# A nanobody interface on a dTTP/UTP pyrophosphatase

A glutamate on a target helix, ringed by hydrogen bonds from the nanobody's CDR2 loop, marked the modelled binding site on this dTTP/UTP pyrophosphatase from Bacteroidota. All structures and binding effects described here, however plausible, were computed rather than measured.

Target sequence: MNSMYRIILGSASPRRQQLLEGTDLPFTVEPVNGLDEKHLPPETNPDEIPLLLARSKSLAFPRPLEVDELLITADTLVFSKVLTETRGSNTRWTVLGKPASAREAYLMLERLSGSCHKVITGICLRFGDQKAHPEPIVFSDYSLVWFMPLLQEEISYYVNKYKPYDKAGSYGVQEWIGYIGIERIEGSYFNVMGFPVHLLWKHLKELHVISFS

Starting nanobody (VHH): QVQLQESGGGLVQPGGSLRLSCAASGFTFSDFTMSWVRQAPGEGREWVSDISGKLGFTFYADSVKGRFTIARDNVKNTLYLLMDSLKSDDTAVYYCARYGLYLGGSGLEGFPHWGQGTQVTVSS

Computed backbone of the complex, before any changes:
């Protein structure tokens, strides 16, 4: 599999590395950190947050891109449905980022247990060739995920054994908890892992990055 | 409107026991993790304990582990803190708190709703 550009994955995520390897495209890894969701205005549309964070990571890349380079950055967030008022059923979505402690991981997984949540990944493509591609290209994918009701013991077992502190919503779909606890997924499984490779591939084809020669 | 009303504080001797209560209204109590947070004179706020709404997970600060017990009654919409083996270091105003809508990050920033507090004084 050939690429018209030297692809750089701007992510420390082992899952994104694995998924991009699965495309057979050559790439290198240069991790970068951007803003997190707490630094965004409170009025920000939740559906736009992963796009803005992926773009923020791209702009935080610590050096100029060479003309033959393509930088890929991504951000994944989990959105939980919450009823916040006693007067009526106003559906609101809260953002579940990465847990800062075992305590937060337990509380996040309890919130997801027996309910449906949304997983959104934003991707930003930025080319060093400013003449051909003057603006970053951003897009997102979402999936709906249904958890079975989970026992306290199942949540404790998972958190203690798998230590899901690097994962939004405190879980990996590819891990034990996905095997025993996820009833249904609507959308891309790989988006739930944090990298919608099918949608990335579609954009790379349209941008003439991919070559079968 | 979220309302949290603490009660049950008072003066107690070292080694004594006390039970705090927090009456909650204005929200679906059983859907939320509830917390106790305390503030000693001249000190910052210190997280004490949590209890989750659905599965009943409990968490304690190391300073109170083994001495304090958090409990809730989802029928009466009441949060409790049973305090045993009290020490002078436990002297503080104790606040009932509800978790916010944003999860992630550390410490007390996750508690946008607080009661007025109840004073616990441990002195010989």
């Amino acid at each position: 599999m050939n690429s018209m550009y030297r692809i750089i994955l701007g992510s420390a995520s082992p899952r994104r590395q694995q998924l991009l390897e699965g495309t057979d495209l050559p790439f290198t890894v240069e991790p970068v950190n951007g803003l997190d969701e707490k630094h965004l205005p409170p009025e920000t549309n939740p559906d736009e947050i992963p796009l803005l964070l992926a773009r923020s990571k791209s702009l935080a890349f610590p050096r100029p891109l060479e003309v033959d380079e393509l930088l890929i950055t991504a951000d994944t967030l989990v959105f939980s449905k919450v009823l916040t008022e006693t007067r009526g059923s106003n559906t609101r979505w809260t953002v579940l980022g990465k847990p800062a402690s075992a305590r937060e991981a337990y509380l996040m997984l309890e919130r997801l247990s027996g309910s449906c949540h949304k997983v959104i990944t934003g991707i930003c493509l930025r080319f060093g060739d400013q003449k051909a591609h003057p603006e970053p290209i951003v897009f997102s994918d979402y999936s709906l995920v249904w958890f079975m009701p989970l026992l306290q013991e199942e949540i404790s077992y998972y958190v203690n054994k798998y230590k899901p502190y690097d994962k939004a919503g405190s879980y990996g779909v590819q891990e034990w908890i996905g095997y025993i606890g996820i009833e249904r997924i609507e959308g891309s499984y790989f988006n739930v892992m944090g990298f919608p490779v099918h949608l990335l591939w579609k954009h790379l084809k349209e941008l003439h990055v991919i070559s079968f020669s | 409107q979220v309302q949290l009303q603490e009660s049950g504080g008072g003066l107690v001797q070292p080694g004594g026991s006390l039970r705090l209560s927090c009456a909650a209204s204005g929200f679906t109590f059983s859907d939320f993790t509830m917390s106790w947070v305390r503030q000693a004179p001249g000190e910052g706020r210190e997280w004490v304990s949590d209890i989750s709404g659905k599965l009943g997970f409990t968490f304690y600060a190391d300073s109170v582990k083994g001495r304090f017990t958090i409990a809730r009654d989802n029928v009466k919409n009441t949060l409790y803190l049973l305090m045993d083996s009290l020490k002078s270091d436990d002297t503080a105003v104790y606040y009932c708190a509800r978790y916010g809508l944003y999860l992630g990050g550390s410490g007390l920033e996750g508690f946008p709703h607080w009661g007025q507090g109840t004073q616990v004084t441990v002195s010989s």

Residues are numbered sequentially along each chain, not by an antibody scheme. The glutamate, target Glu110, hydrogen-bonded to binder Ser52 and the backbone of Gly53, Lys54 and Leu55. Binder Phe57 and Phe59 lay against target Tyr106, while binder Asp50 formed a salt bridge with target Arg103. In CDR3, Leu101 met target Val82, and Leu103 met target Leu96 and Met108.

Each set of binder substitutions was applied to, and compared with, the working design, meaning the best so far.

## CDR2 and the helical face

The pair T33Y and F57W was predicted to be severely damaging. Originally, CDR1 Thr33 rested on target Leu107, and CDR2 Phe57 on target Tyr106, Gln152 and Ile155. The variant could not be placed reliably. Both side chains grew, so crowding was a possible cause.

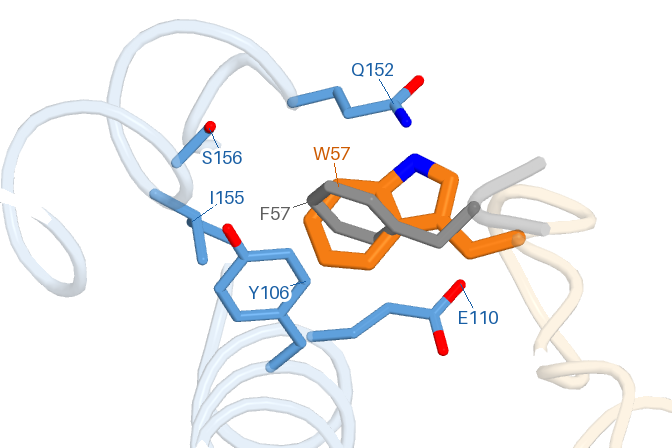
F57W, with the old side chain in gray, the new one in orange, and target residues including Tyr106, Gln152 and Ile155 in blue. Only one of the repeated predictions is pictured each time, with dashes for its possible hydrogen bonds; a bond that most other predictions lack is treated as absent in the text.

A design combining K54H, G56M, F57I and G104E was predicted to bind far more weakly. It altered binder Lys54 at target Glu110, the Phe57 ring, and glycines at the fringe of the interface in CDR2 and CDR3. No dependable binding geometry emerged, and the effects could not be separated.

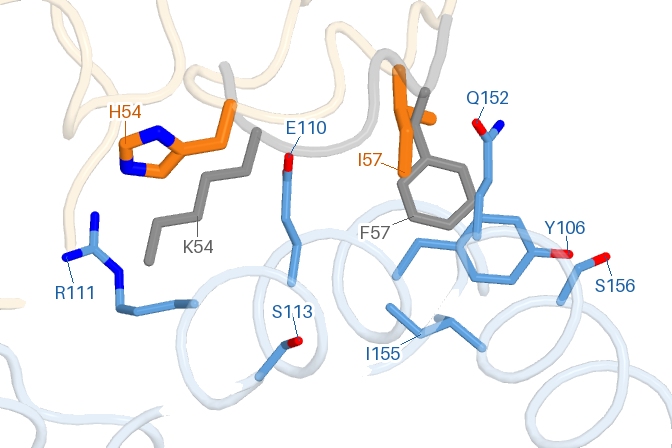
F57I and K54H near target Tyr106, Glu110, Arg111 and Gln152.

With F57V and G100K, the nanobody was predicted to bind more weakly. It shifted on the target, and Val57 kept target Tyr106 and Gln152 but no longer reached Ile155. In CDR3, Lys100 found no stable partner where glycine had grazed target Arg111. Valine may have been too small to replace the ring.

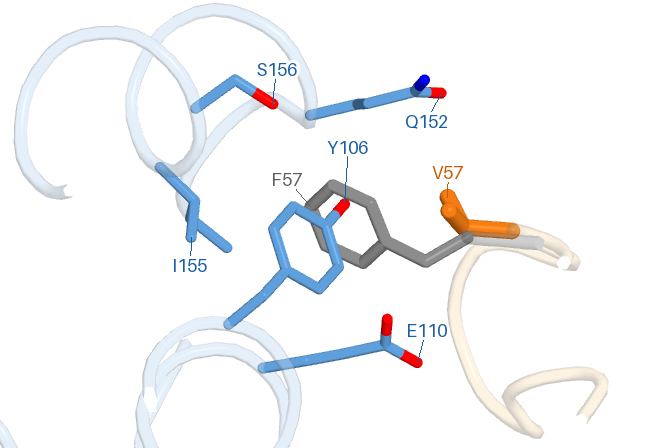
F57V beside target Tyr106, Gln152 and Ile155.

G53D with F59Y was predicted to be damaging. In CDR2, Asp53 traded a backbone hydrogen bond to target Glu110 for a salt bridge with target Arg111, while Tyr59 left target Arg103 and hydrogen-bonded to Glu110. The binder moved, costing Lys54 its bond to Glu110 and Phe57 its packing against target Tyr106 and Ile155. The new contacts apparently did not repay these losses.

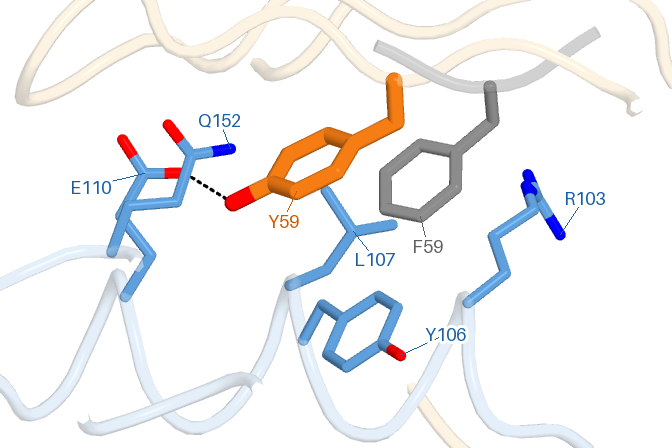
F59Y among target Arg103, Tyr106, Leu107 and Glu110.

The design carrying G26N and F59L was predicted to bind much more weakly, and its position on the target was uncertain. CDR1 Gly26 had made no lasting contact, whereas binder Phe59 had spanned target Arg103, Tyr106 and Leu107. Losing that ring seemed the likelier cause, although replacing glycine can also strain a loop.

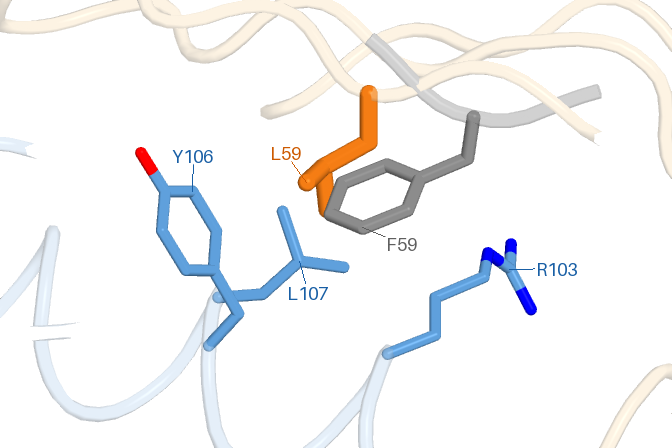
F59L beside target Arg103, Tyr106 and Leu107.

## CDR3 and the target strand

Together, F27N, T33R, F59V and L103Q were predicted to be highly damaging. CDR1 Phe27 had no stable target partner, but binder Thr33 and Phe59 had covered target Leu107, and Leu103 had met target Leu96 and Met108. No reliable complex was obtained. Polar or smaller replacements plausibly suited these nonpolar surfaces poorly.

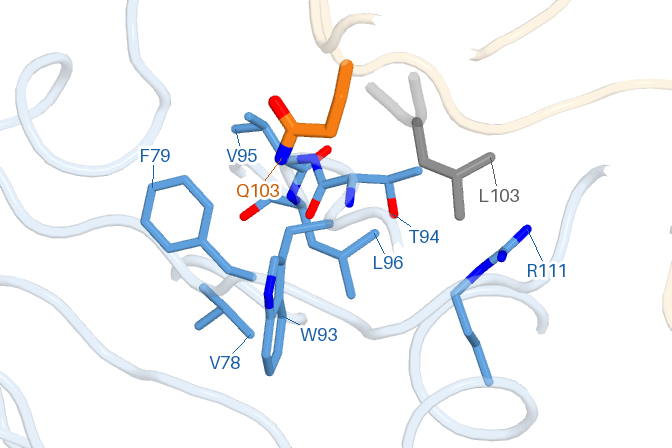
L103Q, overlaid on the earlier design's pose, near target Thr94, Val95 and Leu96.

The CDR3 substitutions L103Y and S106T were predicted to be tolerated, with no clear gain. Tyr103 preserved leucine's packing and added backbone hydrogen bonds with target Val95 and Gly97, while Thr106 lost serine's faint contact with target Glu104. The extra bonds brought no evident benefit, and the starting sequence remained the working design.

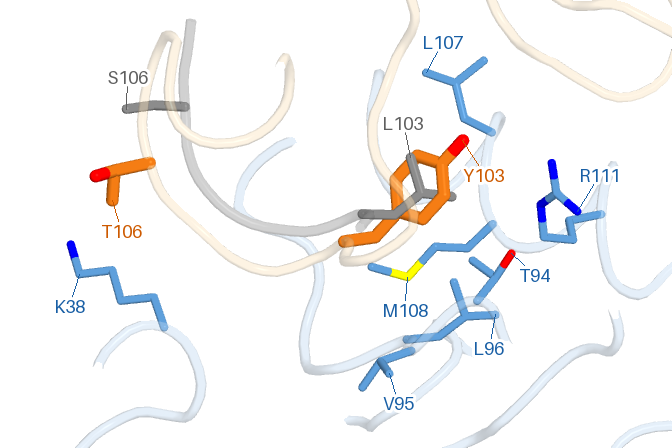
L103Y and S106T with target Val95, Leu96 and Met108.

## Loop positions around Glu110, Gln152 and Arg103 of the target

K54R with P112A was predicted to be advantageous, and this became the working design. Binder Arg54 kept lysine's backbone hydrogen bond to target Glu110 but not its packing. CDR3 position 112 had no lasting contact before or after, and binder Tyr99 stopped packing against target Leu107. The contacts did not explain the gain.

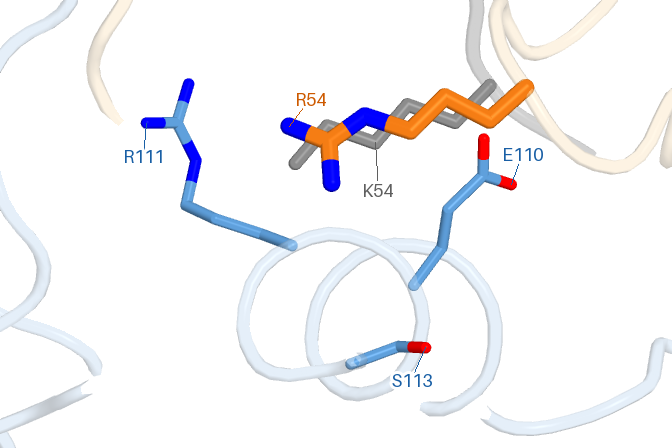
K54R near target Glu110, Arg111 and Ser113.

A design adding G56I, E109D, G110A and F111Y was predicted to bind more tightly, and all four were carried forward. The backbone of CDR2 Ile56 hydrogen-bonded to target Gln152, which glycine had only brushed. In CDR3, Tyr111 gained a hydrogen bond to target Arg103, an option the phenylalanine ring lacked, and Tyr99 regained target Leu107. Binder positions 109 and 110 still had no stable partners. Either new bond might have contributed.

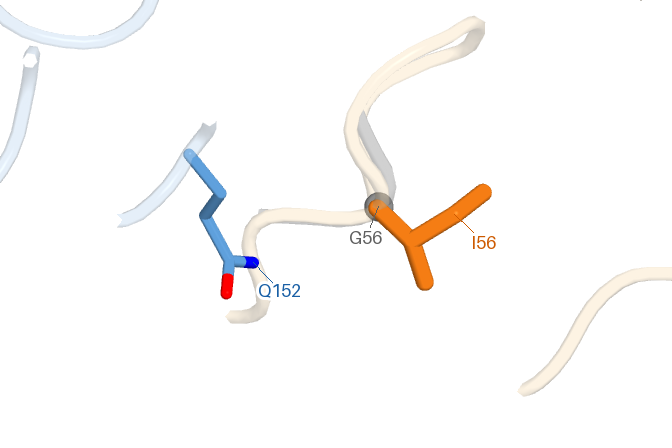
G56I beside target Gln152.

## CDR3 and the rim of the site

G105L and S106T were predicted to leave binding about unchanged and were not retained. Binder Leu105 reached target Lys38, where glycine had made no stable contact, and position 106 exchanged a glancing contact with Lys38 for one with target Glu104. Packing at this charged rim appeared to add little.

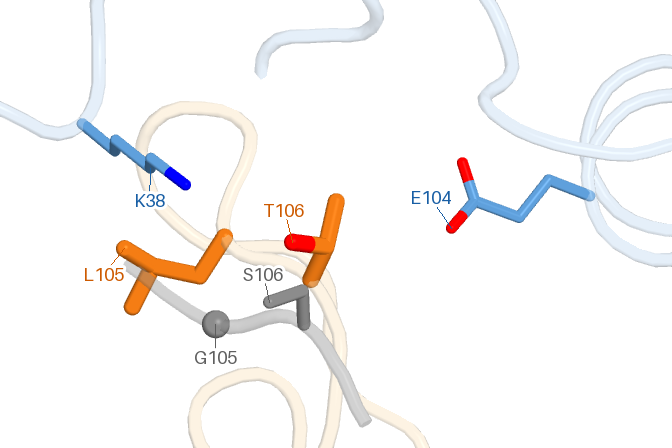
G105L and S106T near target Lys38 and Glu104.

Combining T33F with G105W was predicted to be damaging. Binder Phe33 still met target Leu107, and Trp105 lay against target Glu37 and Lys38, but the nanobody shifted. Despite new hydrogen bonds elsewhere, binder Leu55 lost its bond to target Gln152, and Leu101 and Tyr102 lost their packing against target Arg111 and Thr94, respectively. Either bulky ring could have forced the move.

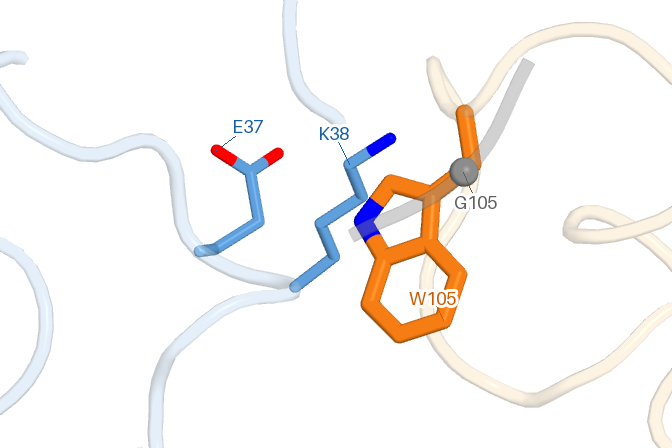
G105W near target Glu37 and Lys38, with the old binder overlaid on the new pose.

The set I56L, G100Q, L103Y and S106T was predicted to be tolerated but was not adopted. Binder Tyr103 packed against target Val95, where leucine had only skimmed target Thr94. Conversely, Leu56 lacked the backbone bond to target Gln152, and binder Tyr102 left Thr94. Binder Gln100 and Thr106 made little or no contact. Gains and losses may have cancelled.

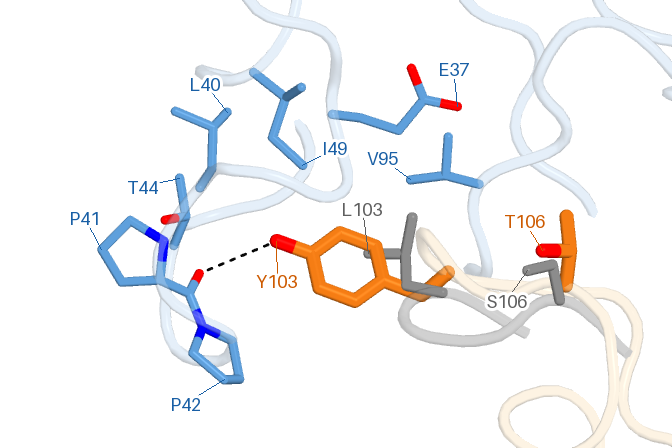
L103Y and S106T with target residues including Glu37, Ile49 and Val95.

## The CDR2 turn and CDR3

With S52P and L101I, the design was predicted to bind far more weakly. Binder Pro52 touched target Glu110 but lacked the hydroxyl with which serine had bonded to it. Binder Ile101 gave up packing against target Leu96, Met108 and Arg111 for a backbone bond with Val95. The nanobody shifted, and CDR2 lost its bonds to target Gln152 and its contact with Ile155. Either substitution could have been responsible.

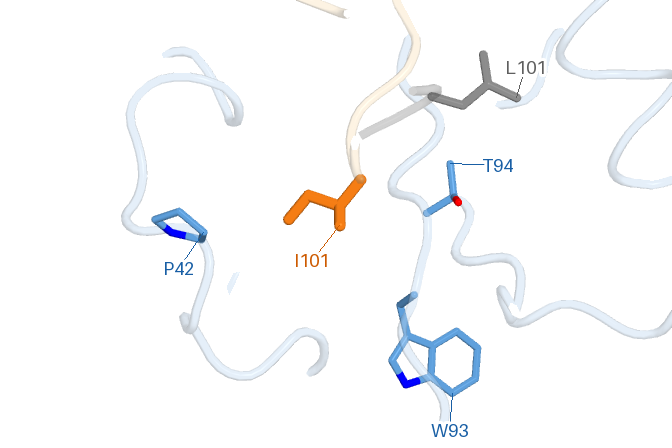
L101I near target Pro42, Trp93 and Thr94, with the old binder overlaid on the new pose.

R54K with I56L was predicted to be neutral, so the working design stood. Binder Lys54 kept the backbone bond to target Glu110 and added packing, while Leu56 lost the bond to target Gln152. This suggested that neither Arg54 nor Ile56 was essential to the earlier gains.

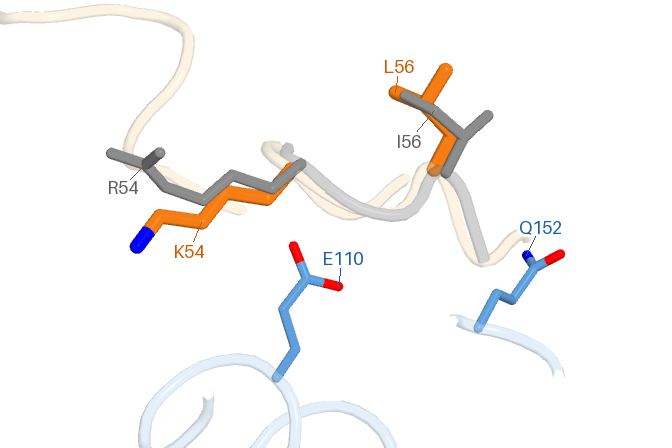
R54K and I56L beside target Glu110 and Gln152.

The CDR3 pair G100R and G105L was predicted to be advantageous and entered the working design. Neither position held a stable target contact before or after. However, binder Tyr102 gained packing against target Val95, and Leu103 gained packing against target Leu77 and a backbone bond with Val95. Binder Leu101 left target Arg111, and Tyr111 lost its bond to target Arg103. Replacing flexible glycines may have favored a loop shape that fitted the target strand.

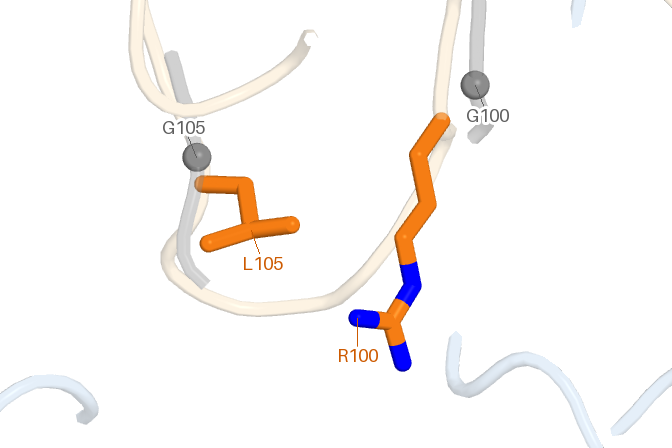
G100R and G105L, with no target residue close enough to be drawn.

A design bearing D31F, F32L, D50G and L103N was predicted to bind much more weakly. In CDR1, Asp31 had been marginal and Phe32 had rested on target Thr84. Binder Asp50 had paired with target Arg103, and Leu103 had packed against target Glu37, Leu77 and Val95. The variant had no trustworthy placement, plausibly because it lacked both the salt-bridging charge and the nonpolar leucine at 103.

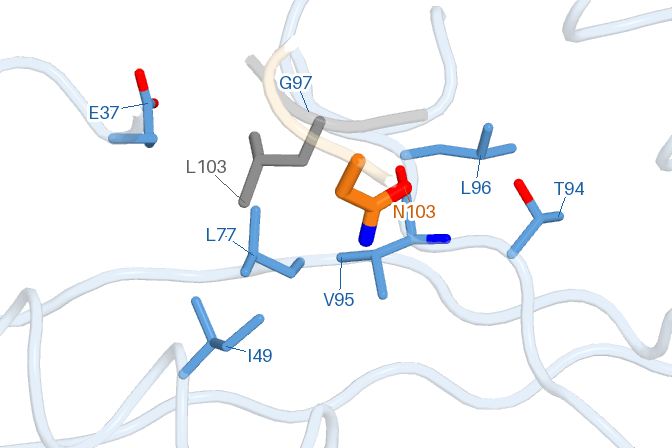
L103N, overlaid on the earlier design's pose, near target Glu37, Leu77 and Val95.

F57L with Y111L was predicted to be strongly damaging. Binder Leu57 met target Tyr106, Glu110 and Gln152 but missed Ile155, and Leu111 lost tyrosine's faint contact with target Arg103. The nanobody shifted, gaining hydrogen bonds to target Arg111 and Val95 but losing those to Gln152, along with packing against Leu96. As with valine, an aliphatic side chain seemed a poor replacement for Phe57.

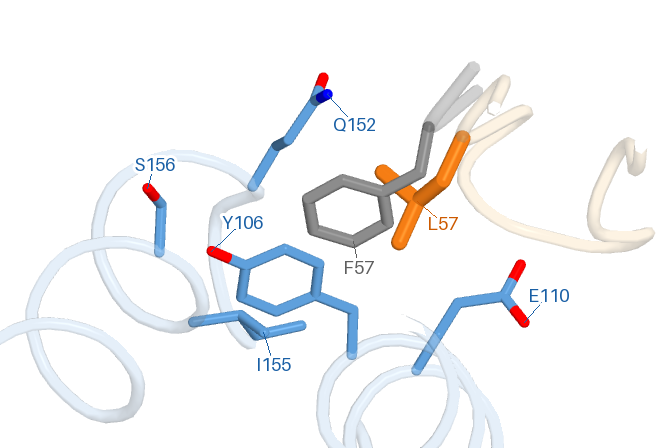
F57L beside target Tyr106, Glu110, Gln152 and Ile155.

## The complete interface

The best design carried K54R, G56I, G100R, G105L, E109D, G110A, F111Y and P112A. It was predicted to bind far more tightly than the start, with a confidently modelled interface.

Final sequence: QVQLQESGGGLVQPGGSLRLSCAASGFTFSDFTMSWVRQAPGEGREWVSDISGRLIFTFYADSVKGRFTIARDNVKNTLYLLMDSLKSDDTAVYYCARYRLYLGLSGLDAYAHWGQGTQVTVSS

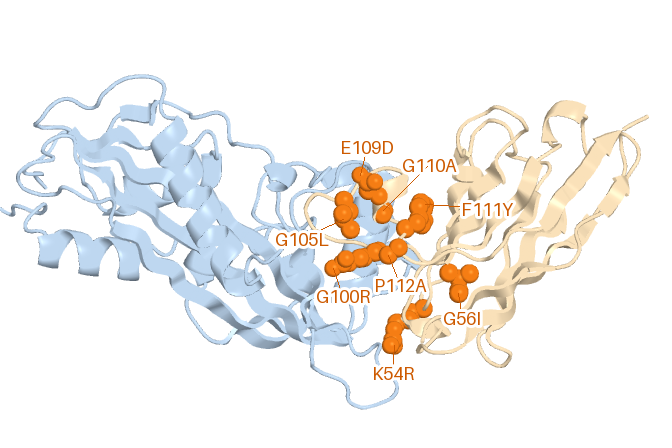
The final complex, with the target in pale blue, the binder in pale orange, and side chains that differ from the start as orange spheres.

The predictions favored a CDR2 that held target Glu110 through the Ser52 hydroxyl and the backbone of residues 53 to 55, with further backbone bonds to target Gln152. They also favored phenylalanine at binder positions 57 and 59, a small Thr33 against target Leu107, and acidic Asp50 with aromatic Trp47 at target Arg103. In CDR3, the preferred arrangement placed nonpolar or aromatic side chains at 101 to 103 along target Thr94 to Leu96, possibly helped by loop residues that made no contact themselves.

Designs fared worse when they replaced either CDR2 phenylalanine, enlarged Thr33, removed Asp50, Ser52, Gly53 or Leu101, or put an amide side chain at binder position 103. These substitutions always came with others, so their individual costs remained inferences. Every design that shifted the nanobody was predicted to bind more weakly, whatever new contacts it made.